User: What is the target, and where does the binder sit?

Advisor: It is a CopC domain-containing protein from Paludibacterium, or possibly one domain of it. The binder, a nanobody, sits on a patch of strands and neighbouring loops.

User: Here is the target: MPRVPLRQLFGAILLLIAHQTVWAHAHPATMVPAANAAVAAPHEVQMRFTEQLEPALSSIEVSDAQGKKVAGSPSAVDSAAPDTMRRPLPTLATGRYTVKWVAVAKDGHRTHGSYTFNVQ

And the starting nanobody: QVQLVESGGGLVQAGDSLRLSCAASGRTSSNIVTAWFRQAPGKEREFVAAIKQETGKTYYADSVRGRFTISKDNAKNTVNLRMNSLKSEDTAIYYCAAIFYGPDNKDSVDGERIYWGQGTQVTVSS

Modelled complex:
Amino acid sequence: MPRVPLRQLFGAILLLIAHQTVWAHAHPATMVPAANAAVAAPHEVQMRFTEQLEPALSSIEVSDAQGKKVAGSPSAVDSAAPDTMRRPLPTLATGRYTVKWVAVAKDGHRTHGSYTFNVQ
Amino acid sequence: QVQLVESGGGLVQAGDSLRLSCAASGRTSSNIVTAWFRQAPGKEREFVAAIKQETGKTYYADSVRGRFTISKDNAKNTVNLRMNSLKSEDTAIYYCAAIFYGPDNKDSVDGERIYWGQGTQVTVSS
Repeated sequence: MPRVPLRQLFGAILLLIAHQTVWAHAHPATMVPAANAAVAAPHEVQMRFTEQLEPALSSIEVSDAQGKKVAGSPSAVDSAAPDTMRRPLPTLATGRYTVKWVAVAKDGHRTHGSYTFNVQ
Repeated sequence: QVQLVESGGGLVQAGDSLRLSCAASGRTSSNIVTAWFRQAPGKEREFVAAIKQETGKTYYADSVRGRFTISKDNAKNTVNLRMNSLKSEDTAIYYCAAIFYGPDNKDSVDGERIYWGQGTQVTVSS
């Protein structure tokens, strides 16, 4: 009964899958403004991720409480710090804003999410 | 419900040109961006080029800039990669990837999906 080689092959496949998923997924590490923060009107949204990002496929969008996209220049990955993405903002009125983000790592794995902040 | 199919791969000599095409079918929403990635044997998959549907803005990896051109063909509903001055290090499986809005055709990042093709082999002999 060749039980040892089959288990070793199965274990190696599982390790490869786990390794790839860990290295491939970008997650937010910092957010400025922070999630749920109440702040004076910021001039940008800044996000640092756990992985370097592909600029072509990664983005930040900001919407007001009515779901209308905030005007301004599109987000960009910082060329000097490729784990960091910035979205310039116009002067924001008082209110709640939703940040929606898409992060694509260098190998093409994609993550996305959202959070809010309040302008006082 | 999106299927991506690459075509145009093959065996060529260094210095040759090739044109890859990516066709999408089964689409129920708008394409946001289409990209090419490649994976050589024993290496991690890497970005090659991308084009944003709405603006037509293009992006290239440094290793291919000036040699490869990504473009849309709206008549054929394809995204093409023209690869000029091919080198042996361009040998890889080339994958099309595309991001679409979700099934309800809403402009929402929560509903966006990335789709991958099965790949097409490009082999550049010296």

Numbering is sequential along each chain, not by an antibody scheme. How do they meet?

Advisor: Binder V33, A35 and F37 lie against target L57, and binder F47 and Y59 against target A56. In CDR3, V109 covers target K100 and V102, while E112 forms a salt bridge with target R110. Structures and outcomes alike come from a prediction model, with nothing measured in a lab. Each mutant is compared with the reference, the best design so far.

User: Mutations are all in the binder. What about V to F at position 33, D to S at 110 and I to W at 114?

Advisor: V33, in CDR1, rests on target L57. In CDR3, D110 grazes target K100, H112 and S114, and I114 lies against target R110. The modelled interface deteriorates, and the mutant has no reliable placement. Two large rings may crowd spots that suit smaller side chains, though no single mutation can be blamed.

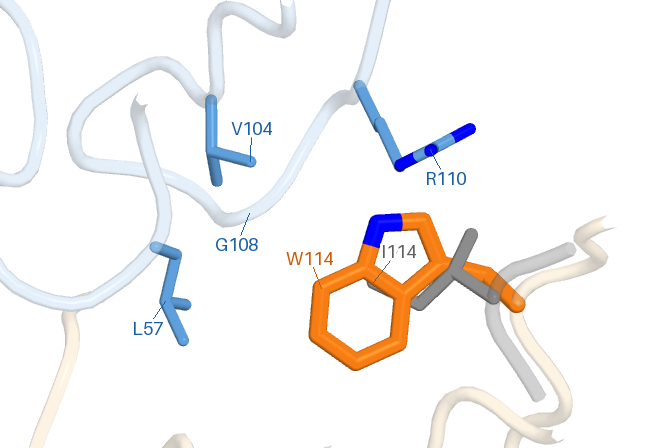
I to W at binder position 114, old side chain gray and new orange, with target L57, V104, G108 and R110 in blue. The close-ups each come from a single predicted structure, whose polar contacts are dashed; the text goes by what most predictions agree on, which may be fewer bonds.

User: A to G at position 50, Y to I at 59 and I to F at 99?

Advisor: In CDR2, A50 brushes target A56 and Y59 sits against it. I99, in CDR3, just reaches target L57 and R110. This mutant is far less likely to bind, by the model, and its position is uncertain. Shrinking both CDR2 residues may uncover target A56, or phenylalanine may fit poorly.

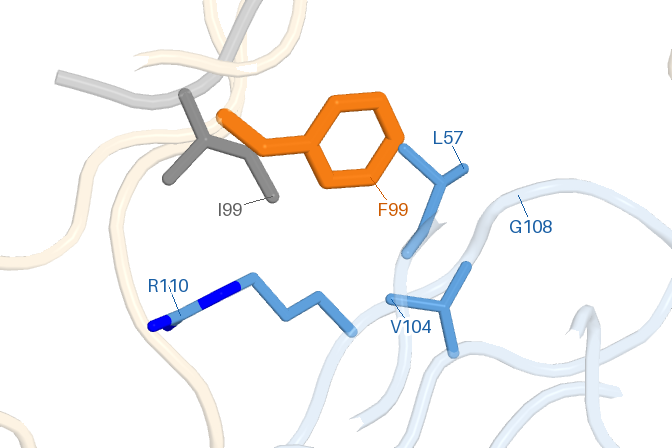
I to F at binder position 99, overlaid on the reference pose, with target L57, V104, G108 and R110.

User: Y to I at position 59, this time with D to Q at 107?

Advisor: Y59 covers target A56, and binder D107 lightly touches target K69. A much weaker binder is expected, with no dependable pose. The shared isoleucine suggests that a branched chain replaces the flat ring poorly, but removing a negative charge near a lysine could also cost something.

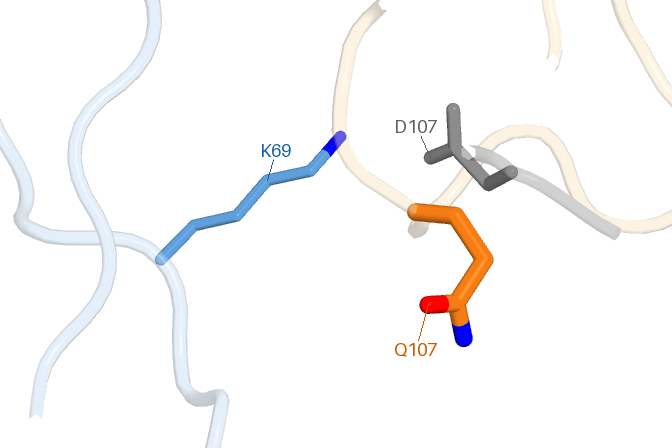
D to Q at binder position 107, with target K69.

User: Y to Q at position 59 and V to T at 109?

Advisor: Besides Y59 on target A56, this affects V109, which rests on target K100 and V102. The modelled interface deteriorates, leaving no trustworthy contacts to inspect. Threonine keeps valine's shape but swaps a methyl for a hydroxyl, so both mutations plausibly weaken nonpolar packing.

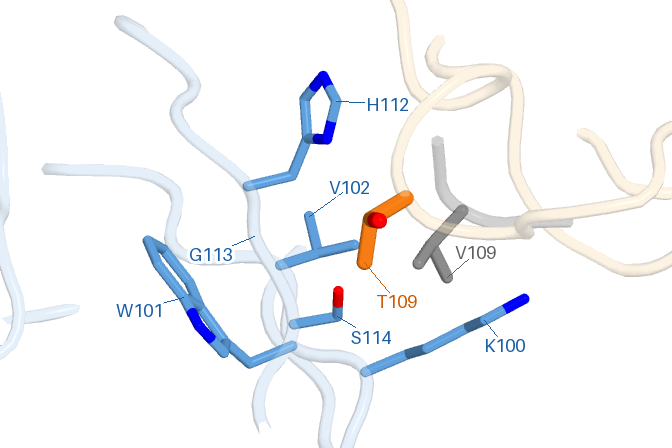
V to T at binder position 109, overlaid on the reference pose, with target residues including K100, V102 and H112.

User: A to S at position 50 and D to I at 110?

Advisor: Both are marginal contacts, A50 with target A56 and D110 with target K100, H112 and S114. By the model, binding becomes less likely, and no clear pose emerges. Such light contacts do little to explain the loss.

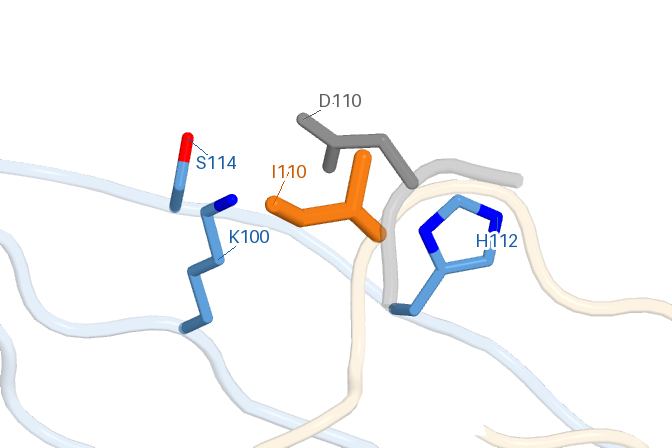
D to I at binder position 110, overlaid on the reference pose, with target K100, H112 and S114.

User: Y to L at position 59, I to E at 99 and I to L at 114?

Advisor: Y59 lies on target A56, I99 skims target L57 and R110, and I114 leans on that arginine. The modelled interface deteriorates sharply, and the nanobody cannot be placed with confidence. The tyrosine ring is gone again, and glutamate may put an unwelcome charge beside target L57.

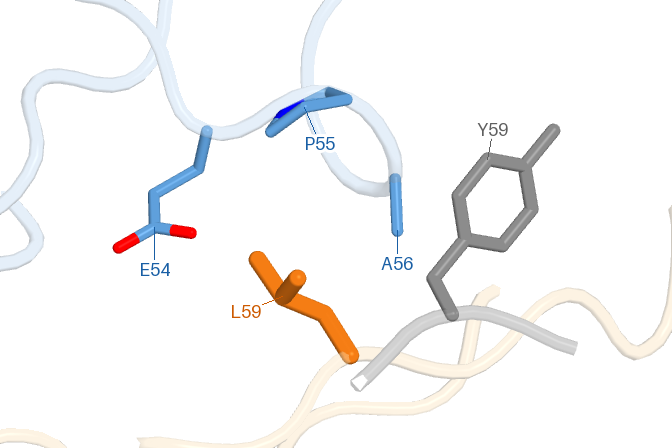
Y to L at binder position 59, with target E54, P55 and A56.

User: A to S at position 50 again, now with D to N at 110?

Advisor: A50 is at the edge of target A56, and D110 at the edge of target K100, H112 and S114. The mutant is expected to be a weaker binder and has no settled pose. Asparagine keeps aspartate's size without its charge, which might matter near a lysine. However, the serine at 50 could equally explain both losses it appears in.

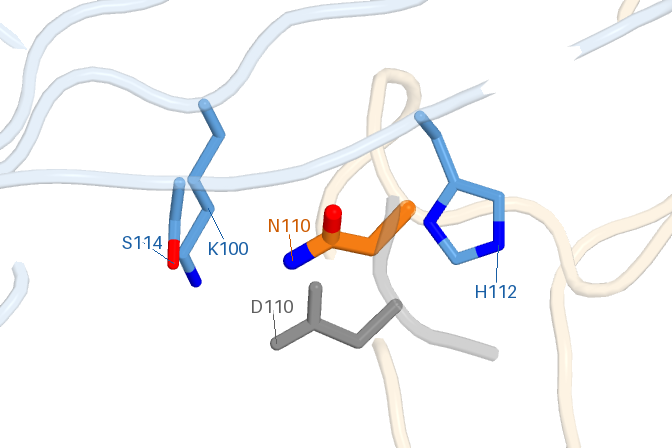
D to N at binder position 110, with target K100, H112 and S114.

User: I to T at position 99 and E to N at 112?

Advisor: I99 grazes target L57 and R110, and E112 makes the salt bridge to that arginine. The modelled interface holds about level, so the reference stays. T99 keeps the faint contacts. The pose shifts, with N112 making a backbone hydrogen bond to target R110 and both hydrogen bonding and packing with target H112. Binder V109 loses its hold on target K100 and V102. Gains and losses seem to cancel, and the salt bridge appears replaceable.

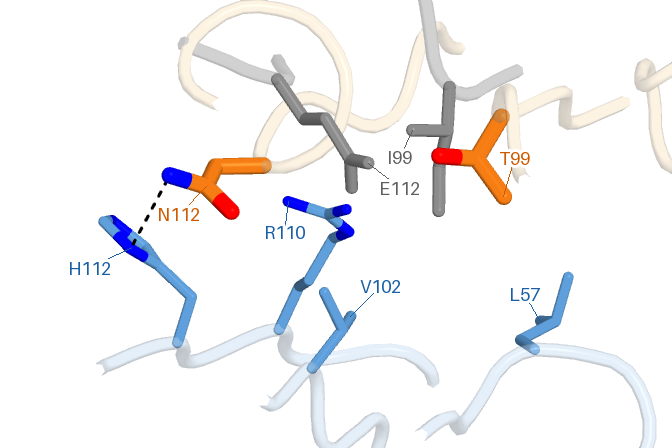
E to N at binder position 112 and I to T at 99, with target L57, V102, R110 and H112.

User: D to I at position 107 and D to G at 110?

Advisor: Binder D107 just reaches target K69, and D110 skirts target K100, H112 and S114. The model makes this mutant less likely to bind and gives no firm placement. Two negative charges near lysines disappear together, and glycine may loosen the loop. Either could contribute.

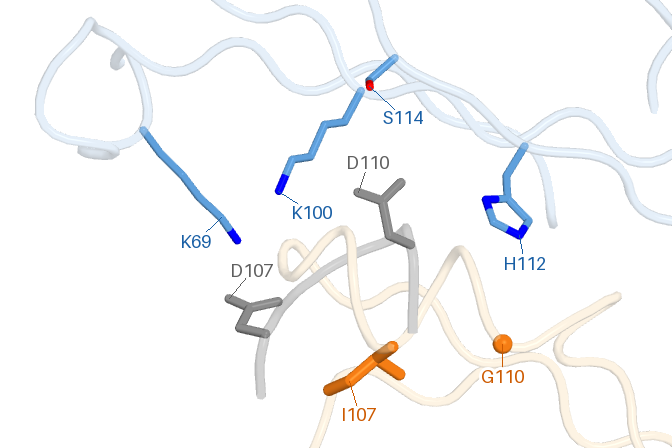
D to G at binder position 110 and D to I at 107, overlaid on the reference pose, with target K69, K100, H112 and S114.

User: Y to R at position 101 alone?

Advisor: Binder Y101, in CDR3, has no consistent contact with the target. The modelled interface improves, and this mutant becomes the reference. R101 makes no lasting contact either, but binder D110 gains a salt bridge with target K100. The benefit belongs to this one mutation and is probably indirect, perhaps through how the loop sits.

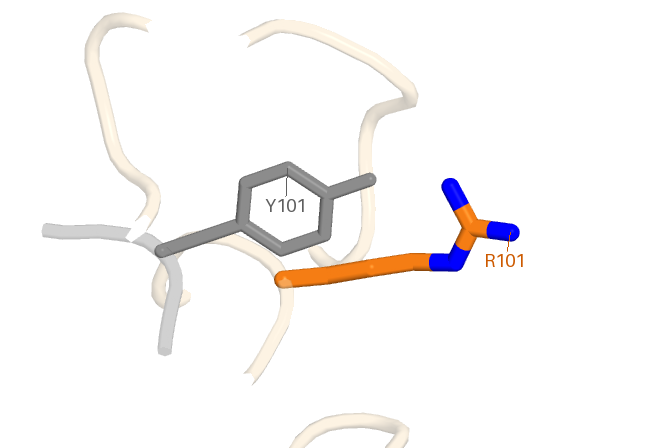
Y to R at binder position 101, with no target residue close enough to show.

User: K to Y at position 52 and Y to G at 59?

Advisor: In the new reference, both CDR2 residues press on target A56, and Y59 also covers target P55. The mutant is expected to be a far weaker binder, with no credible pose. Glycine removes the side chain covering that loop, and a tyrosine at 52 apparently cannot compensate, or does harm itself.

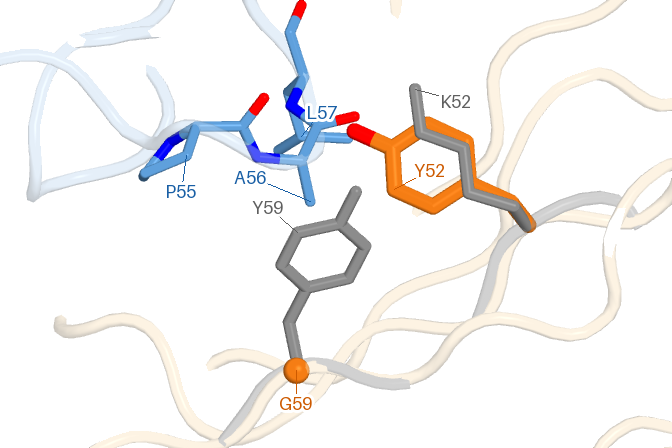
K to Y at binder position 52 and Y to G at 59, overlaid on the reference pose, with target P55, A56 and L57.

User: P to D at position 103 and E to T at 112?

Advisor: P103 has no regular target contact, and E112 by now only brushes target R110. Binding is more likely, by the model, and both mutations join the reference. D103 stays clear of the target, while T112 hydrogen bonds to target R110 through backbone and side chain. Binder S108 gains a hydrogen bond to target K100 and V109 meets target E61, although binder E44 comes near the like-charged target D107. A short polar residue may engage the arginine better here, but losing the proline could also reshape CDR3.

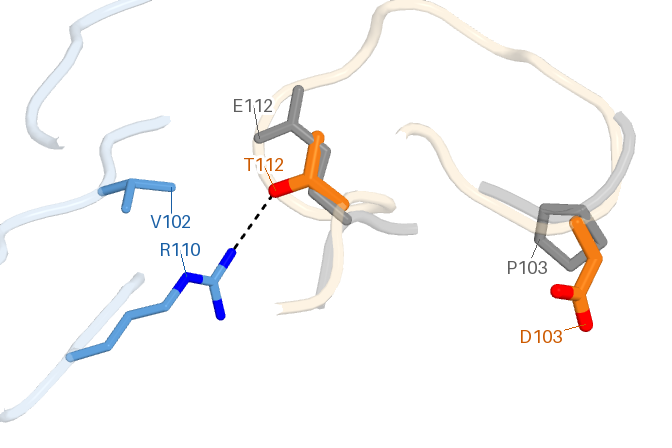
E to T at binder position 112 and P to D at 103, with target V102 and R110.

User: N to S at position 105 and I to M at 114?

Advisor: N105 makes no persistent contact, and I114 rests on target R110. A stronger binder is expected, so the reference takes both. S105 remains free, and M114 keeps the arginine contact. Binder V109 now reaches target H112, and D110 meets target V102. In exchange, V109 leaves target E61, hydrogen bonds to target K69 and K100 are lost, and binder R101 nears the positive target K69. Flexible methionine may follow the arginine's long chain better, but these mixed changes give no clear explanation.

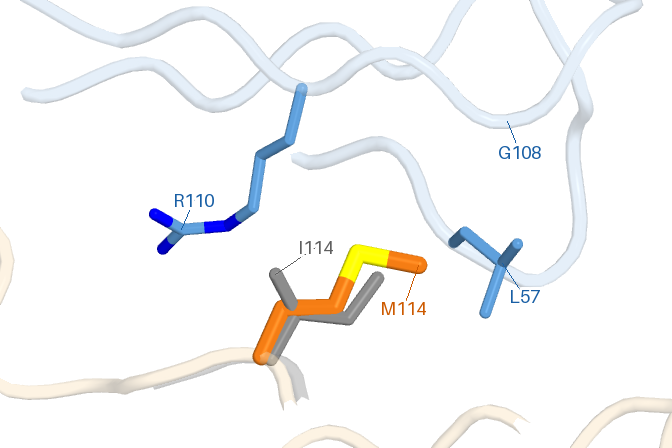
I to M at binder position 114, with target L57, G108 and R110.

User: Q to L at position 53 and K to D at 106?

Advisor: Neither binder residue holds a contact with the target. The modelled interface is essentially unchanged, and the reference is kept. The replacements make no steady contact either, which probably explains why even a charge reversal is tolerated.

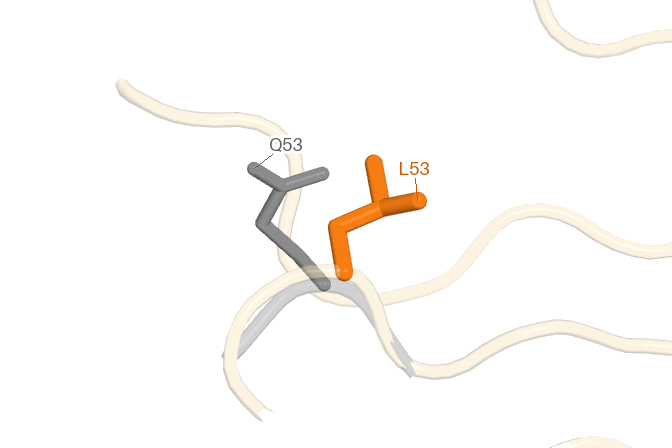
Q to L at binder position 53, with no target residue close enough to show.

User: N to S at position 31, G to L at 102 and D to L at 110?

Advisor: Binder N31 and G102 have no stable target contact. D110 at this point lies on target V102 and forms a salt bridge with target R110. The modelled interface improves, and all three are carried forward. S31 and L102 stay off the target, while L110 settles against target K100 and H112. Binder V109 trades target H112 for E61 and V102, and F47 gains a backbone-to-backbone hydrogen bond with target K106. Leucine may suit the lysine's hydrocarbon stem and the histidine ring. Yet isoleucine here is part of a losing mutant, with a different partner mutation and reference, so greasiness alone is no sure explanation.

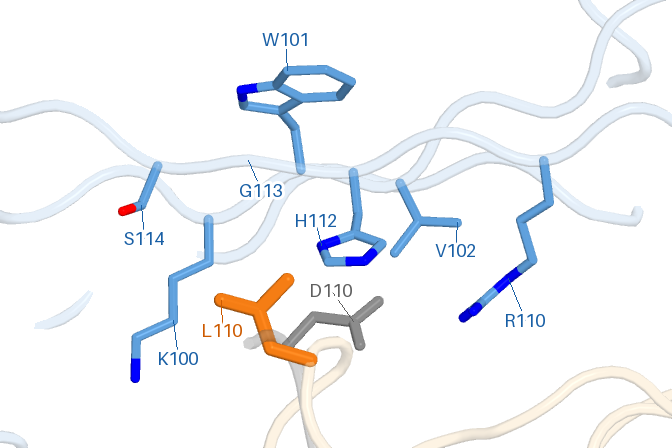
D to L at binder position 110, with target residues including K100, V102, R110 and H112.

User: Which design is best overall?

Advisor: That last mutant, which is far more likely to bind than the start, by the model, and has a confidently predicted interface. It carries S31, R101, L102, D103, S105, L110, T112 and M114.

Its sequence: QVQLVESGGGLVQAGDSLRLSCAASGRTSSSIVTAWFRQAPGKEREFVAAIKQETGKTYYADSVRGRFTISKDNAKNTVNLRMNSLKSEDTAIYYCAAIFRLDDSKDSVLGTRMYWGQGTQVTVSS

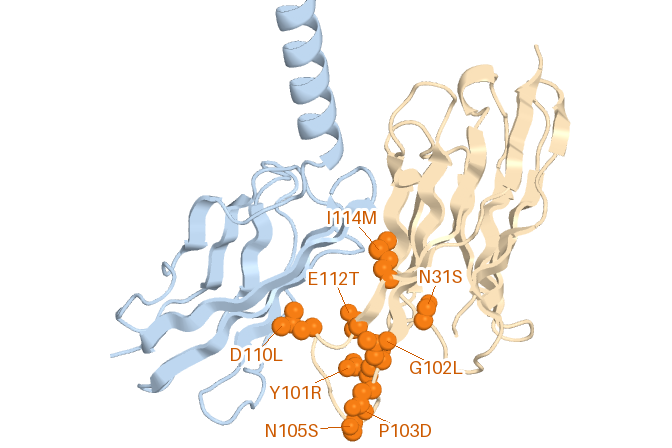
The final complex, target pale blue and binder pale orange, with side chains that differ from the start as orange spheres.

User: So what does this target want from a binder?

Advisor: The predictions favor nonpolar cover for its loops: binder V33, A35, F37 and I99 around target L57, Y59 and the stem of K52 over target A56, and W116 on target G108. Framework F47 and R45 add hydrogen bonds to the backbone of target K106 and D107.

On the strands, they favor valine at binder 109 and, in the final loop, leucine at 110, together covering target E61, K100, V102 and H112. Target R110 is best met by a small hydrogen-bonding residue at 112 and a flexible nonpolar one at 114. CDR3 positions without direct contact can matter too, as arginine at 101 shows.

The predictions argue most consistently against replacing Y59. They also caution against changing binder A50 or D107, and against large rings at 33, 52, 99 or 114. All these warnings come from combined mutations, so the blame on any one remains an inference.